# Nanobody mutations against a Bacteroidota sorting domain

The target is a secretion system C-terminal sorting domain-containing protein from unclassified Bacteroidota.

Target sequence: MIVHPNPASSMLFVKLPGGLNALEIRITDIMGKHIQTISPQAAFSELSFPIQLENGLYFIEALNKTSILARQKIMIVK

Starting nanobody, numbered sequentially along the chain: DVQLVESGGGLVQPGGSLRLSCAASGDTFGIDFMGWYRQAPGKQRELVATIASGGGTYYADSVKGRFTISRDNAKNTVYLQMNSLRPEDTAVYYCNADKQVSDTGVKEYWGQGTLVTVSS

Folding the sequences together gives this model.
């Protein structure tokens, strides 16, 4: 999954690999605690969305109904 | 493939300092994060510090103010300066790198680890 900018401040862009569509973006802290969920009405392969996160390191996950399609680190620096 | 080689571990007294190095070699294009994890006996591996390709840094609360991560992009090398070391910092320290592999995903790479022992 492509995620930028890195580090990010107020906005994120995500792009899934070709042929994959997600229903949801989930953001957790490094311990796995849920922080934010973004669920557009339709499945997506690319998405931009605002964030309001404290400085730090997080995981971002793209999900469909049954599985995590992609998971990676994101860094927030305001 | 990426290969990560750690160095700089050893035995040090409490209050001492060590500097760890991790050199990345091979196909290093697209590395988005490099950093350090540690694992003490009987504990889970934990993130210590990481640096983003864009320059942002993260530190675990237990090491803030004592440890500093830095990088030399020309050498594909990251450093962990560890000051004011405590017995609880004793662990095997692993270098970690995340590499963006096209749009198919992120691949993680790990070093073999370097032992840090803080004991009087």
């Amino acid at each position: 999954m492509i995620v930028h900018p890195n580090p990010a401040s107020s906005m994120l862009f995500v792009k899934l690999p070709g042929g994959l569509n997600a229903l949801e973006i989930r953001i957790t802290d490094i311990m796995g605690k849920h922080i934010q969920t973004i669920s557009p009405q339709a499945a997506f392969s690319e998405l931009s969305f605002p964030i309001q996160l404290e400085n730090g390191l997080y995981f971002i996950e793209a999900l469909n109904k049954t599985s995590i399609l992609a998971r990676q680190k994101i860094m927030i620096v305001k | 493939d990426v290969q990560l080689v750690e160095s700089g571990g050893g035995l040090v007294q409490p209050g001492g300092s060590l500097r760890l190095s991790c050199a990345a070699s091979g196909d290093t294009f697209g590395i988005d994060f490099m950093g350090w994890y540690r694992q003490a006996p009987g504990k889970q591996r934990e993130l210590v510090a990481t640096i983003a390709s864009g320059g942002g840094t993260y530190y675990a609360d237990s090491v803030k103010g004592r440890f500093t991560i830095s990088r030399d992009n020309a050498k594909n090398t990251v450093y962990l300066q560890m000051n004011s070391l405590r017995p609880e910092d004793t662990a095997v320290y692993y270098c970690n790198a995340d590499k963006q592999v096209s749009d198919t995903g992120v691949k993680e790479y790990w070093g073999q680890g370097t032992l840090v022992t803080v004991s009087s």

Nothing here is measured at the bench: all structures and binding effects are a model's predictions.

## CDR2 and the target's P7 loop

The nanobody's S53, in CDR2, has no lasting contact with the target, so what does S53R do to the starting design, our first baseline? Predicted affinity is lower. The variant cannot be placed reliably on the target, and the contacts offer no explanation.

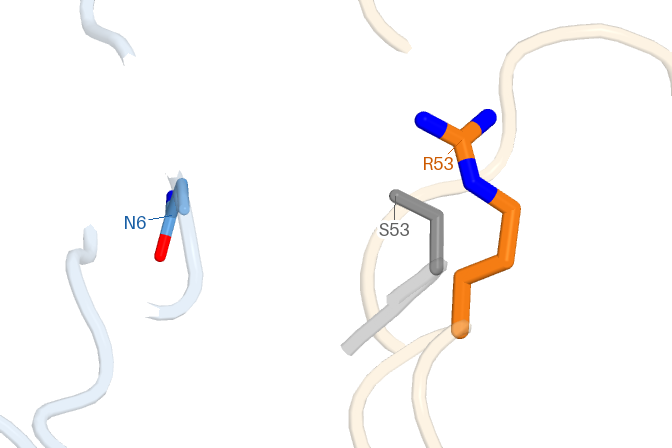
S53R near target N6, with the old side chain in gray, the new one in orange and target residues in blue. Here and below, any dashes link polar atoms that lie close in one sampled model; the discussion ignores those that don't recur across predictions.

In the same loop, A52 rests against target M75, while binder G56 grazes target P7, M75 and V77. How does A52L+G56S fare? Predicted binding is much stronger, and this becomes the baseline. L52 reaches target N6 and P7 as well as M75, whereas S56 remains peripheral. Binder Y58 loses M75, and Q100 loses target I2. Leucine plausibly fills a largely nonpolar space that alanine leaves open, though neither mutation is tested alone.

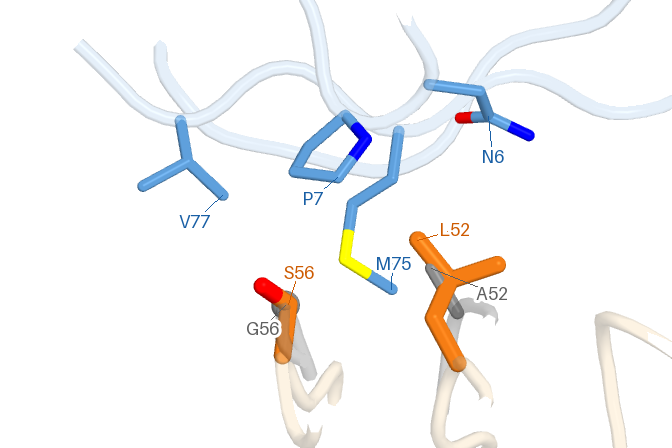
A52L+G56S with target N6, P7, M75 and V77.

## CDR3 and its flanking loops

In CDR3, S102 brushes target I2 and E108 forms a salt bridge with target K73. What follows from S102R+E108R? The variant ranks far lower, with no dependable binding mode. Replacing the lysine's acidic partner with another positive charge is the likely problem, but R102 may contribute.

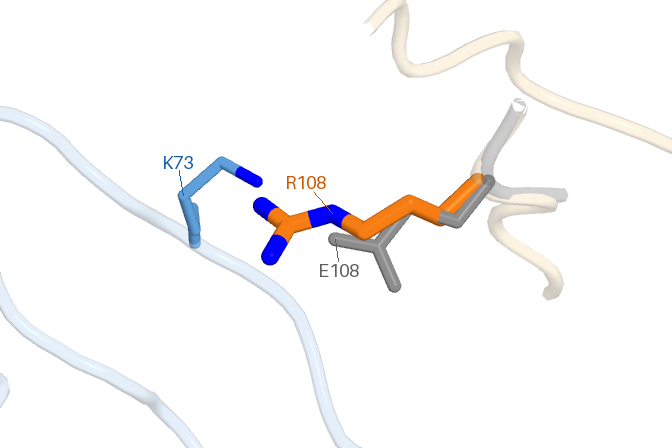
E108R beside target K73, with the variant overlaid on the earlier pose.

D32 in CDR1 lightly touches target N6, and T104 in CDR3 skims target M1 and P17. Does D32N+T104L make a difference? Predicted affinity is about the same, so the baseline stays. N32 has no steady partner and L104 still only skims M1 and P17, although binder Q100 regains target I2. The added hydrophobic surface apparently finds little use here.

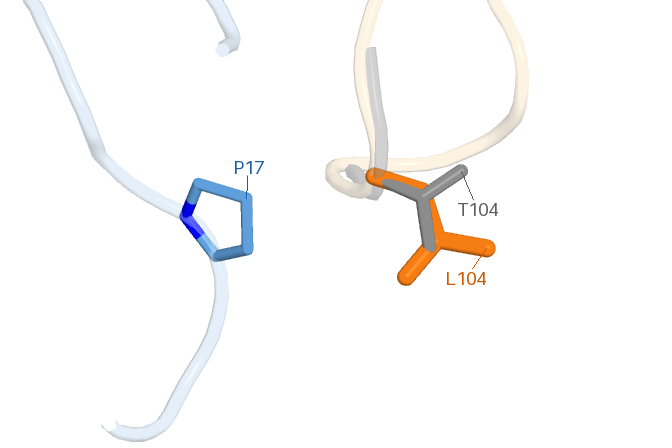
T104L beside target P17.

Y58 in CDR2 lies against target I30, G56 and L57. What happens with Y58S+T104Q, which also alters the light contact with target M1 and P17? This is a far poorer predicted binder, and its position is uncertain. Serine cannot cover the surface that an aromatic ring does, a plausible cause, although Q104 is not ruled out.

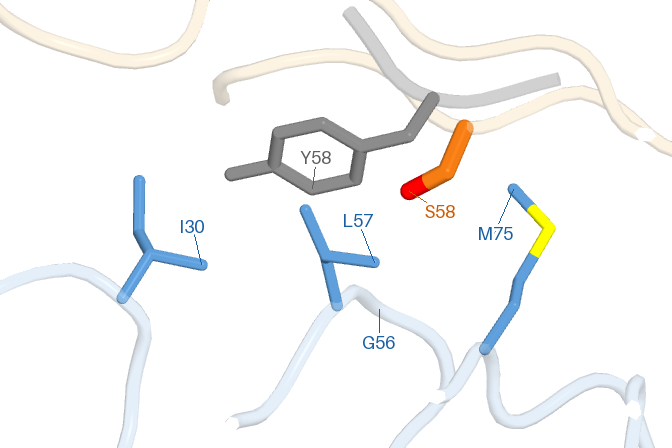
Y58S with target I30, G56, L57 and M75.

What about D32N+S53R+T104L, joining the residues at the edge of target N6, M1 and P17 with the contact-free S53? It ranks lower. L104 settles against P17, N32 grazes N6, and R53 finds no regular partner. Since D32N+T104L is neutral, S53R appears responsible, as in the first trial, for reasons the contacts do not reveal.

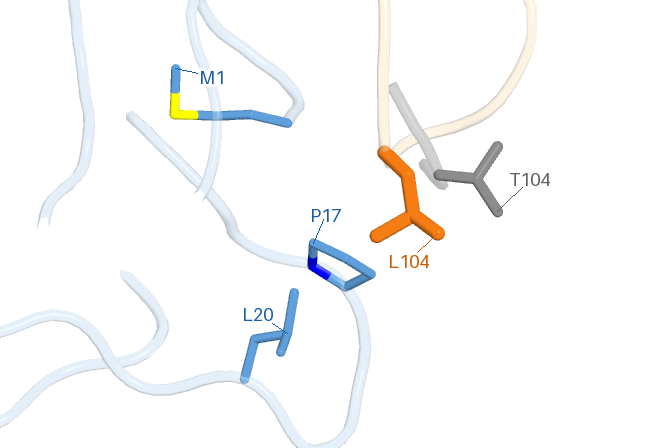
T104L with target M1, P17 and L20.

G105 in CDR3 makes only slight contact with target M1. How does D32N+T104L+G105F compare? It is predicted to boost binding, and all three mutations enter the baseline. L104 now nestles against target P17 and L20, and the backbones of both L104 and D103 hydrogen-bond to that of target M1. Binder S56 gains target P7 and D98 leans on K73, while Y58 loses I30 and D103 loses I2.

Comparison with D32N+T104L points to G105F as the deciding addition. Yet F105 only brushes target M1 and L69, so it may act indirectly: replacing a flexible glycine could hold the loop in a shape that seats L104.

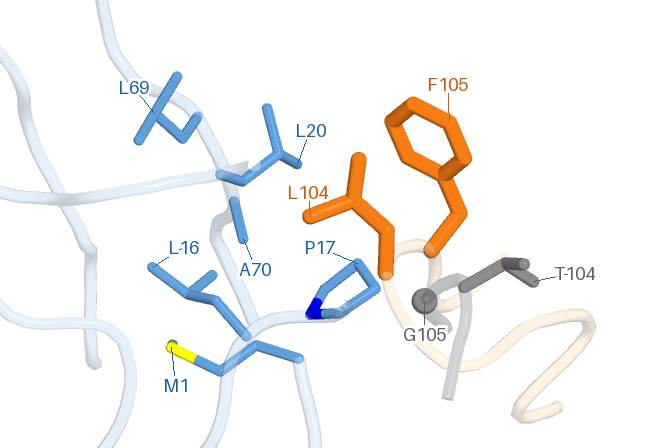
T104L+G105F with target M1, L16, P17, L20, L69 and A70.

## The L57 strand and the target's N-terminus

Y58 now covers target G56 and L57, and D103 pairs its backbone with target M1. What is the effect of Y58S+D103L? Predicted binding is much weaker, with no trustworthy placement. Both trials containing Y58S go this way, which casts suspicion on losing the ring, though neither isolates it.

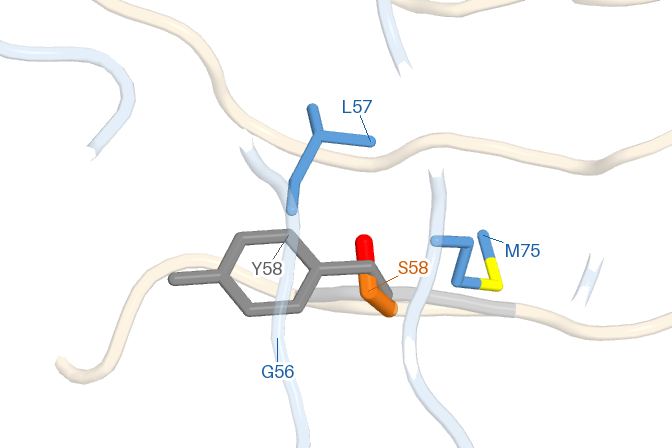
Y58S with target G56, L57 and M75, the variant overlaid on the earlier pose.

F33 in CDR1 meets target N6, L57, K73, I74 and M75; L52 meets N6, P7 and M75; and L104 meets M1, P17 and L20. Where does F33M+L52E+L104G rank? Far below the baseline, and the model cannot settle on a complex. A charge beside proline and methionine could be costly, as could removing the side chain at 104, but the effects cannot be separated.

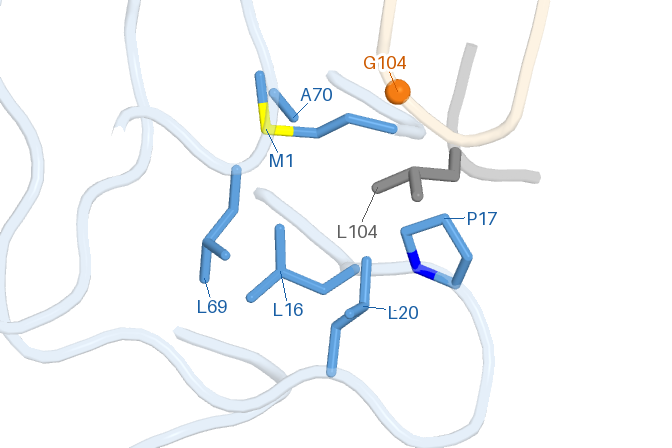
L104G with target M1, L16, P17, L20, L69 and A70.

What if the same leucines, one by target P7 and the other by target P17, are changed through L52S+L104I? Predicted affinity is far lower, and the binding mode is unresolved. Serine gives up nonpolar bulk, while isoleucine branches closer to the backbone and may fit differently from leucine. Either could matter.

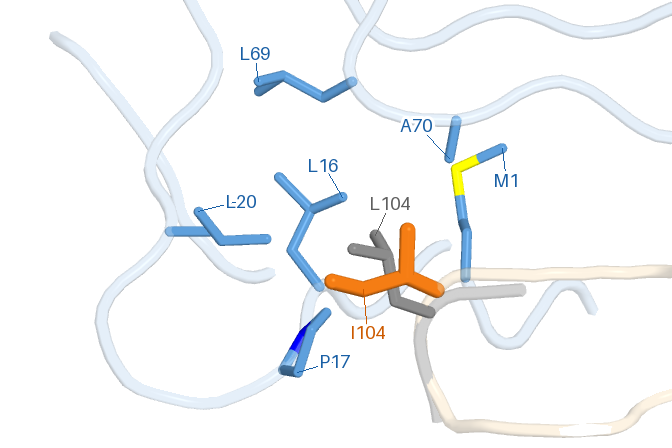
L104I with target M1, L16, P17, L20, L69 and A70.

Y58 lies on target G56 and L57, D98 in CDR3 forms a salt bridge with target K73, and D103 bonds to the backbone of M1. What does Y58F+D98E+D103E do? It is predicted to diminish binding greatly, leaving no credible arrangement. Charges and the aromatic ring are preserved, so side-chain length or the tyrosine hydroxyl may be important.

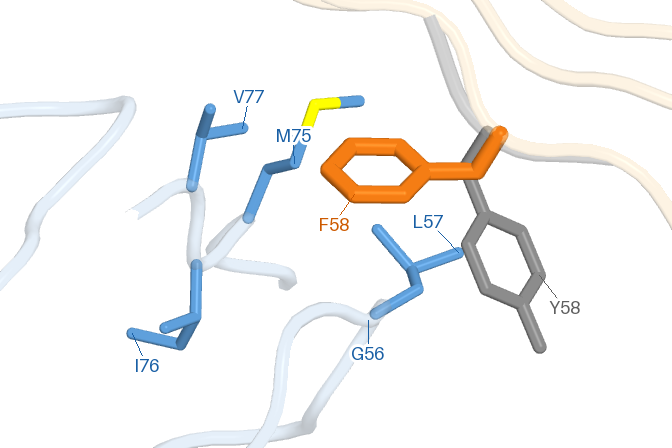
Y58F with target G56, L57, M75, I76 and V77, the variant overlaid on the earlier pose.

## Around target K73 and M75

F33 spans target N6, L57, K73, I74 and M75. How does F33L perform by itself? It is a better predicted binder and takes over as the baseline. L33 keeps only L57 and K73, while binder Y58 gains target N55. In this design Y58 also touches M75, and framework Y37 hydrogen-bonds to K73. A somewhat smaller hydrophobic residue may let its neighbors seat better; touching more of the target is not necessarily an advantage.

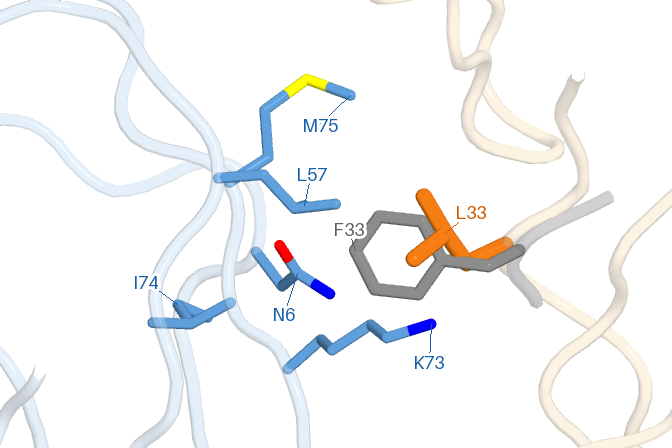
F33L with target N6, L57, K73, I74 and M75.

D98 pairs with the charge of target K73, and F105 grazes target M1 and L69. What comes of D98Y+F105L? It ranks much lower and cannot be positioned with confidence. Tyrosine cannot maintain the salt bridge, a likely cost, though L105 might also unsettle the loop.

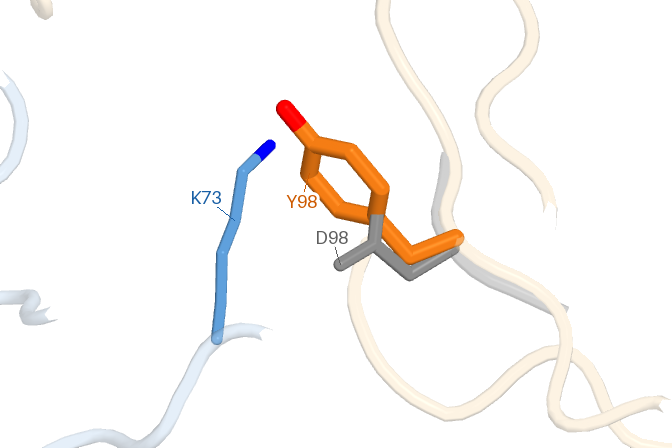
D98Y beside target K73, with the variant overlaid on the earlier pose.

With Y58 resting on target N55, G56 and M75, what does Y58R alone do? Predicted binding is far weaker, and no convincing complex emerges. The loss belongs to this position: a flexible, charged side chain is probably a poor substitute for a flat ring on this shallow, partly nonpolar surface.

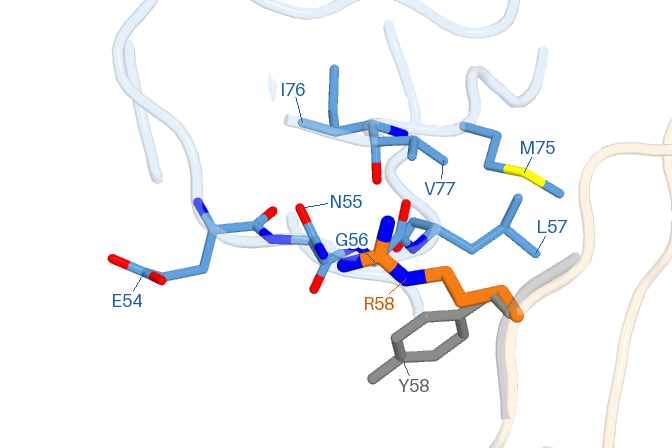
Y58R with target N55, G56, L57 and M75, the variant overlaid on the earlier pose.

Across CDR2, L52 contacts target N6, P7 and M75, S56 contacts P7, and Y58 contacts N55, G56 and M75. How does L52M+S56G+Y58L turn out? It is a much poorer predicted binder. M52 and L58 keep those partners, L58 adding L57, but binder G56 lets go of P7.

Farther away, Y37 loses its hydrogen bond to target K73, and Q100 and L104 lose theirs to target M1. L104 instead meets target A70 and the backbone of R71, and F105 presses on L69. Changes in CDR2 thus seem to shift how CDR3 sits, with no single mutation identifiable as the cause.

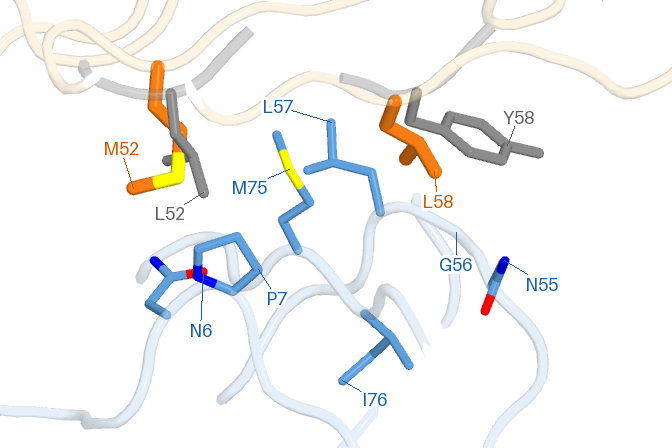
L52M+Y58L with target N6, P7, N55, G56, L57 and M75.

What happens when S56G+D98Y alters both the contact with target P7 and the partner of target K73? Predicted affinity is much lower, and the placement is unreliable. The missing salt bridge is again a plausible reason, although S56G also appears in the preceding trial.

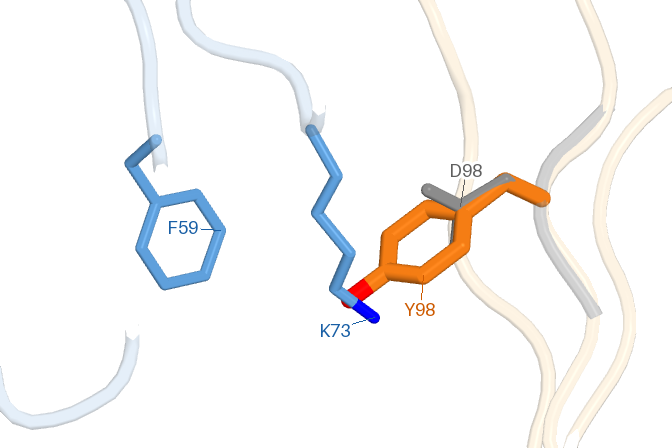
D98Y with target F59 and K73, the variant overlaid on the earlier pose.

## The P17 loop and the wider interface

L104 sits against target P17 and L20 and pairs its backbone with M1. What is the result of L104D? It is predicted to diminish binding sharply. D104 keeps the backbone bond and P17, and even forms a salt bridge with target K15, but it loses L20. Binder Q100 trades its M1 hydrogen bond for contact with I2, F105 gains P17, T50 loses L57, and S56 loses P7. The new ion pair apparently cannot repay the cost of putting a charge against a hydrophobic patch.

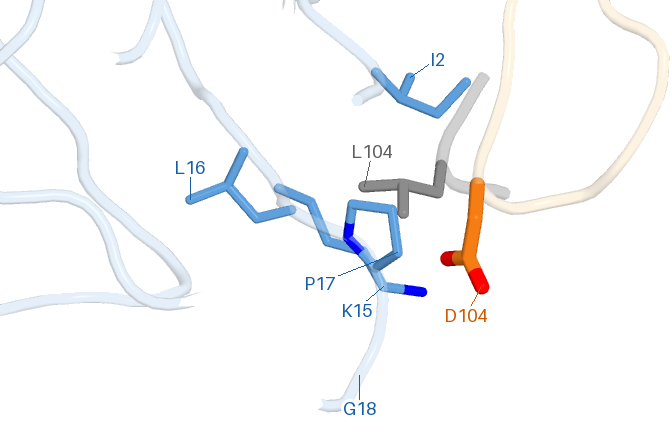
L104D with target I2, K15, L16 and P17, the old binder overlaid on the new pose.

S56 touches target P7, and D103 holds target M1 through its backbone. How does S56T+D103E rank? Roughly level with the baseline, which is retained. T56 adds target M75 and V77, and E103 adds P17 while keeping the backbone bond. These positions seem to tolerate modest growth, hinting that Y58F or D98E lies behind the earlier result for Y58F+D98E+D103E.

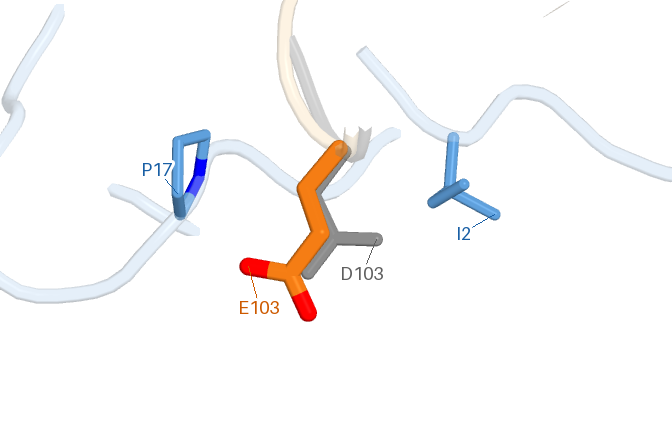
D103E with target I2 and P17.

L33 contacts target L57 and K73, Y58 covers N55, G56 and M75, and F105 skims M1 and L69. What does L33V+Y58F+F105W yield? Predicted binding is much weaker. V33 hardly reaches K73, F58 keeps the tyrosine's partners, and W105 only brushes target I68 and L69. D103 gains P17, but Q100 and L104 lose their hydrogen bonds to M1. Valine may be too short or tryptophan may displace the loop, and the missing hydroxyl remains a suspect.

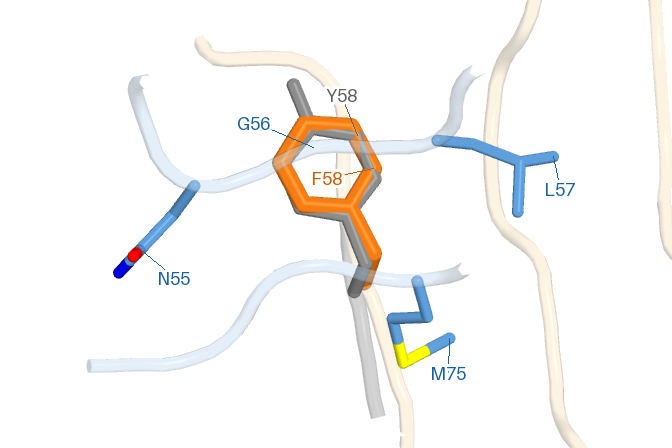
Y58F with target N55, G56, L57 and M75.

## What the predictions favor

The best design overall carries D32N+F33L+A52L+G56S+T104L+G105F. It ranks far higher than the start, and its interface is modelled with confidence.

Final sequence: DVQLVESGGGLVQPGGSLRLSCAASGDTFGINLMGWYRQAPGKQRELVATILSGGSTYYADSVKGRFTISRDNAKNTVYLQMNSLRPEDTAVYYCNADKQVSDLFVKEYWGQGTLVTVSS

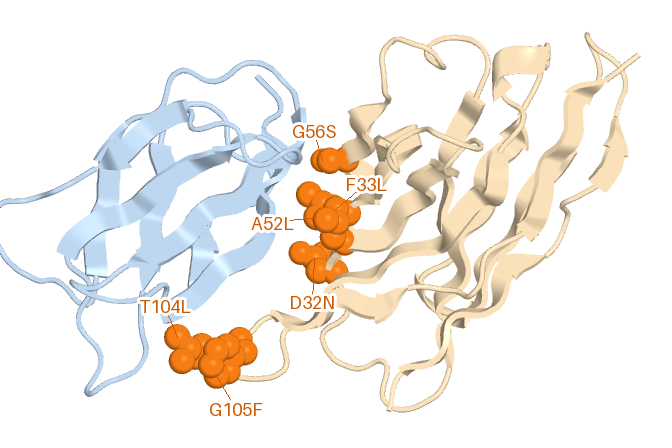
The final complex, with the target in pale blue, the binder in pale orange and side chains that differ from the start as orange spheres.

At the center, the predictions favor surrounding target K73 with acidic D98 and E108 and hydrogen-bonding Y37 and N96. Beside it, leucine is preferred to phenylalanine at binder position 33, joining L47 and T50 against target L57.

In CDR2, they favor leucine at 52 against target N6, P7 and M75, a small polar residue such as serine or threonine at 56, and tyrosine at 58. Every variant replacing Y58 ranks far lower, although only arginine is tested alone.

In CDR3, they favor leucine at 104 against target P17 and L20, supported by phenylalanine at 105, with V106 against target Q72. Hydrogen bonds from Q100, D103 and L104 to the backbone of target M1 appear worth preserving, and either acidic residue seems acceptable at 103.

The predictions argue against arginine at 53 or 58 and aspartate at 104. Less directly, they discourage removing the acids around target K73 or putting polar or charged residues at 52. An added contact, even a salt bridge, is no guarantee of stronger predicted binding.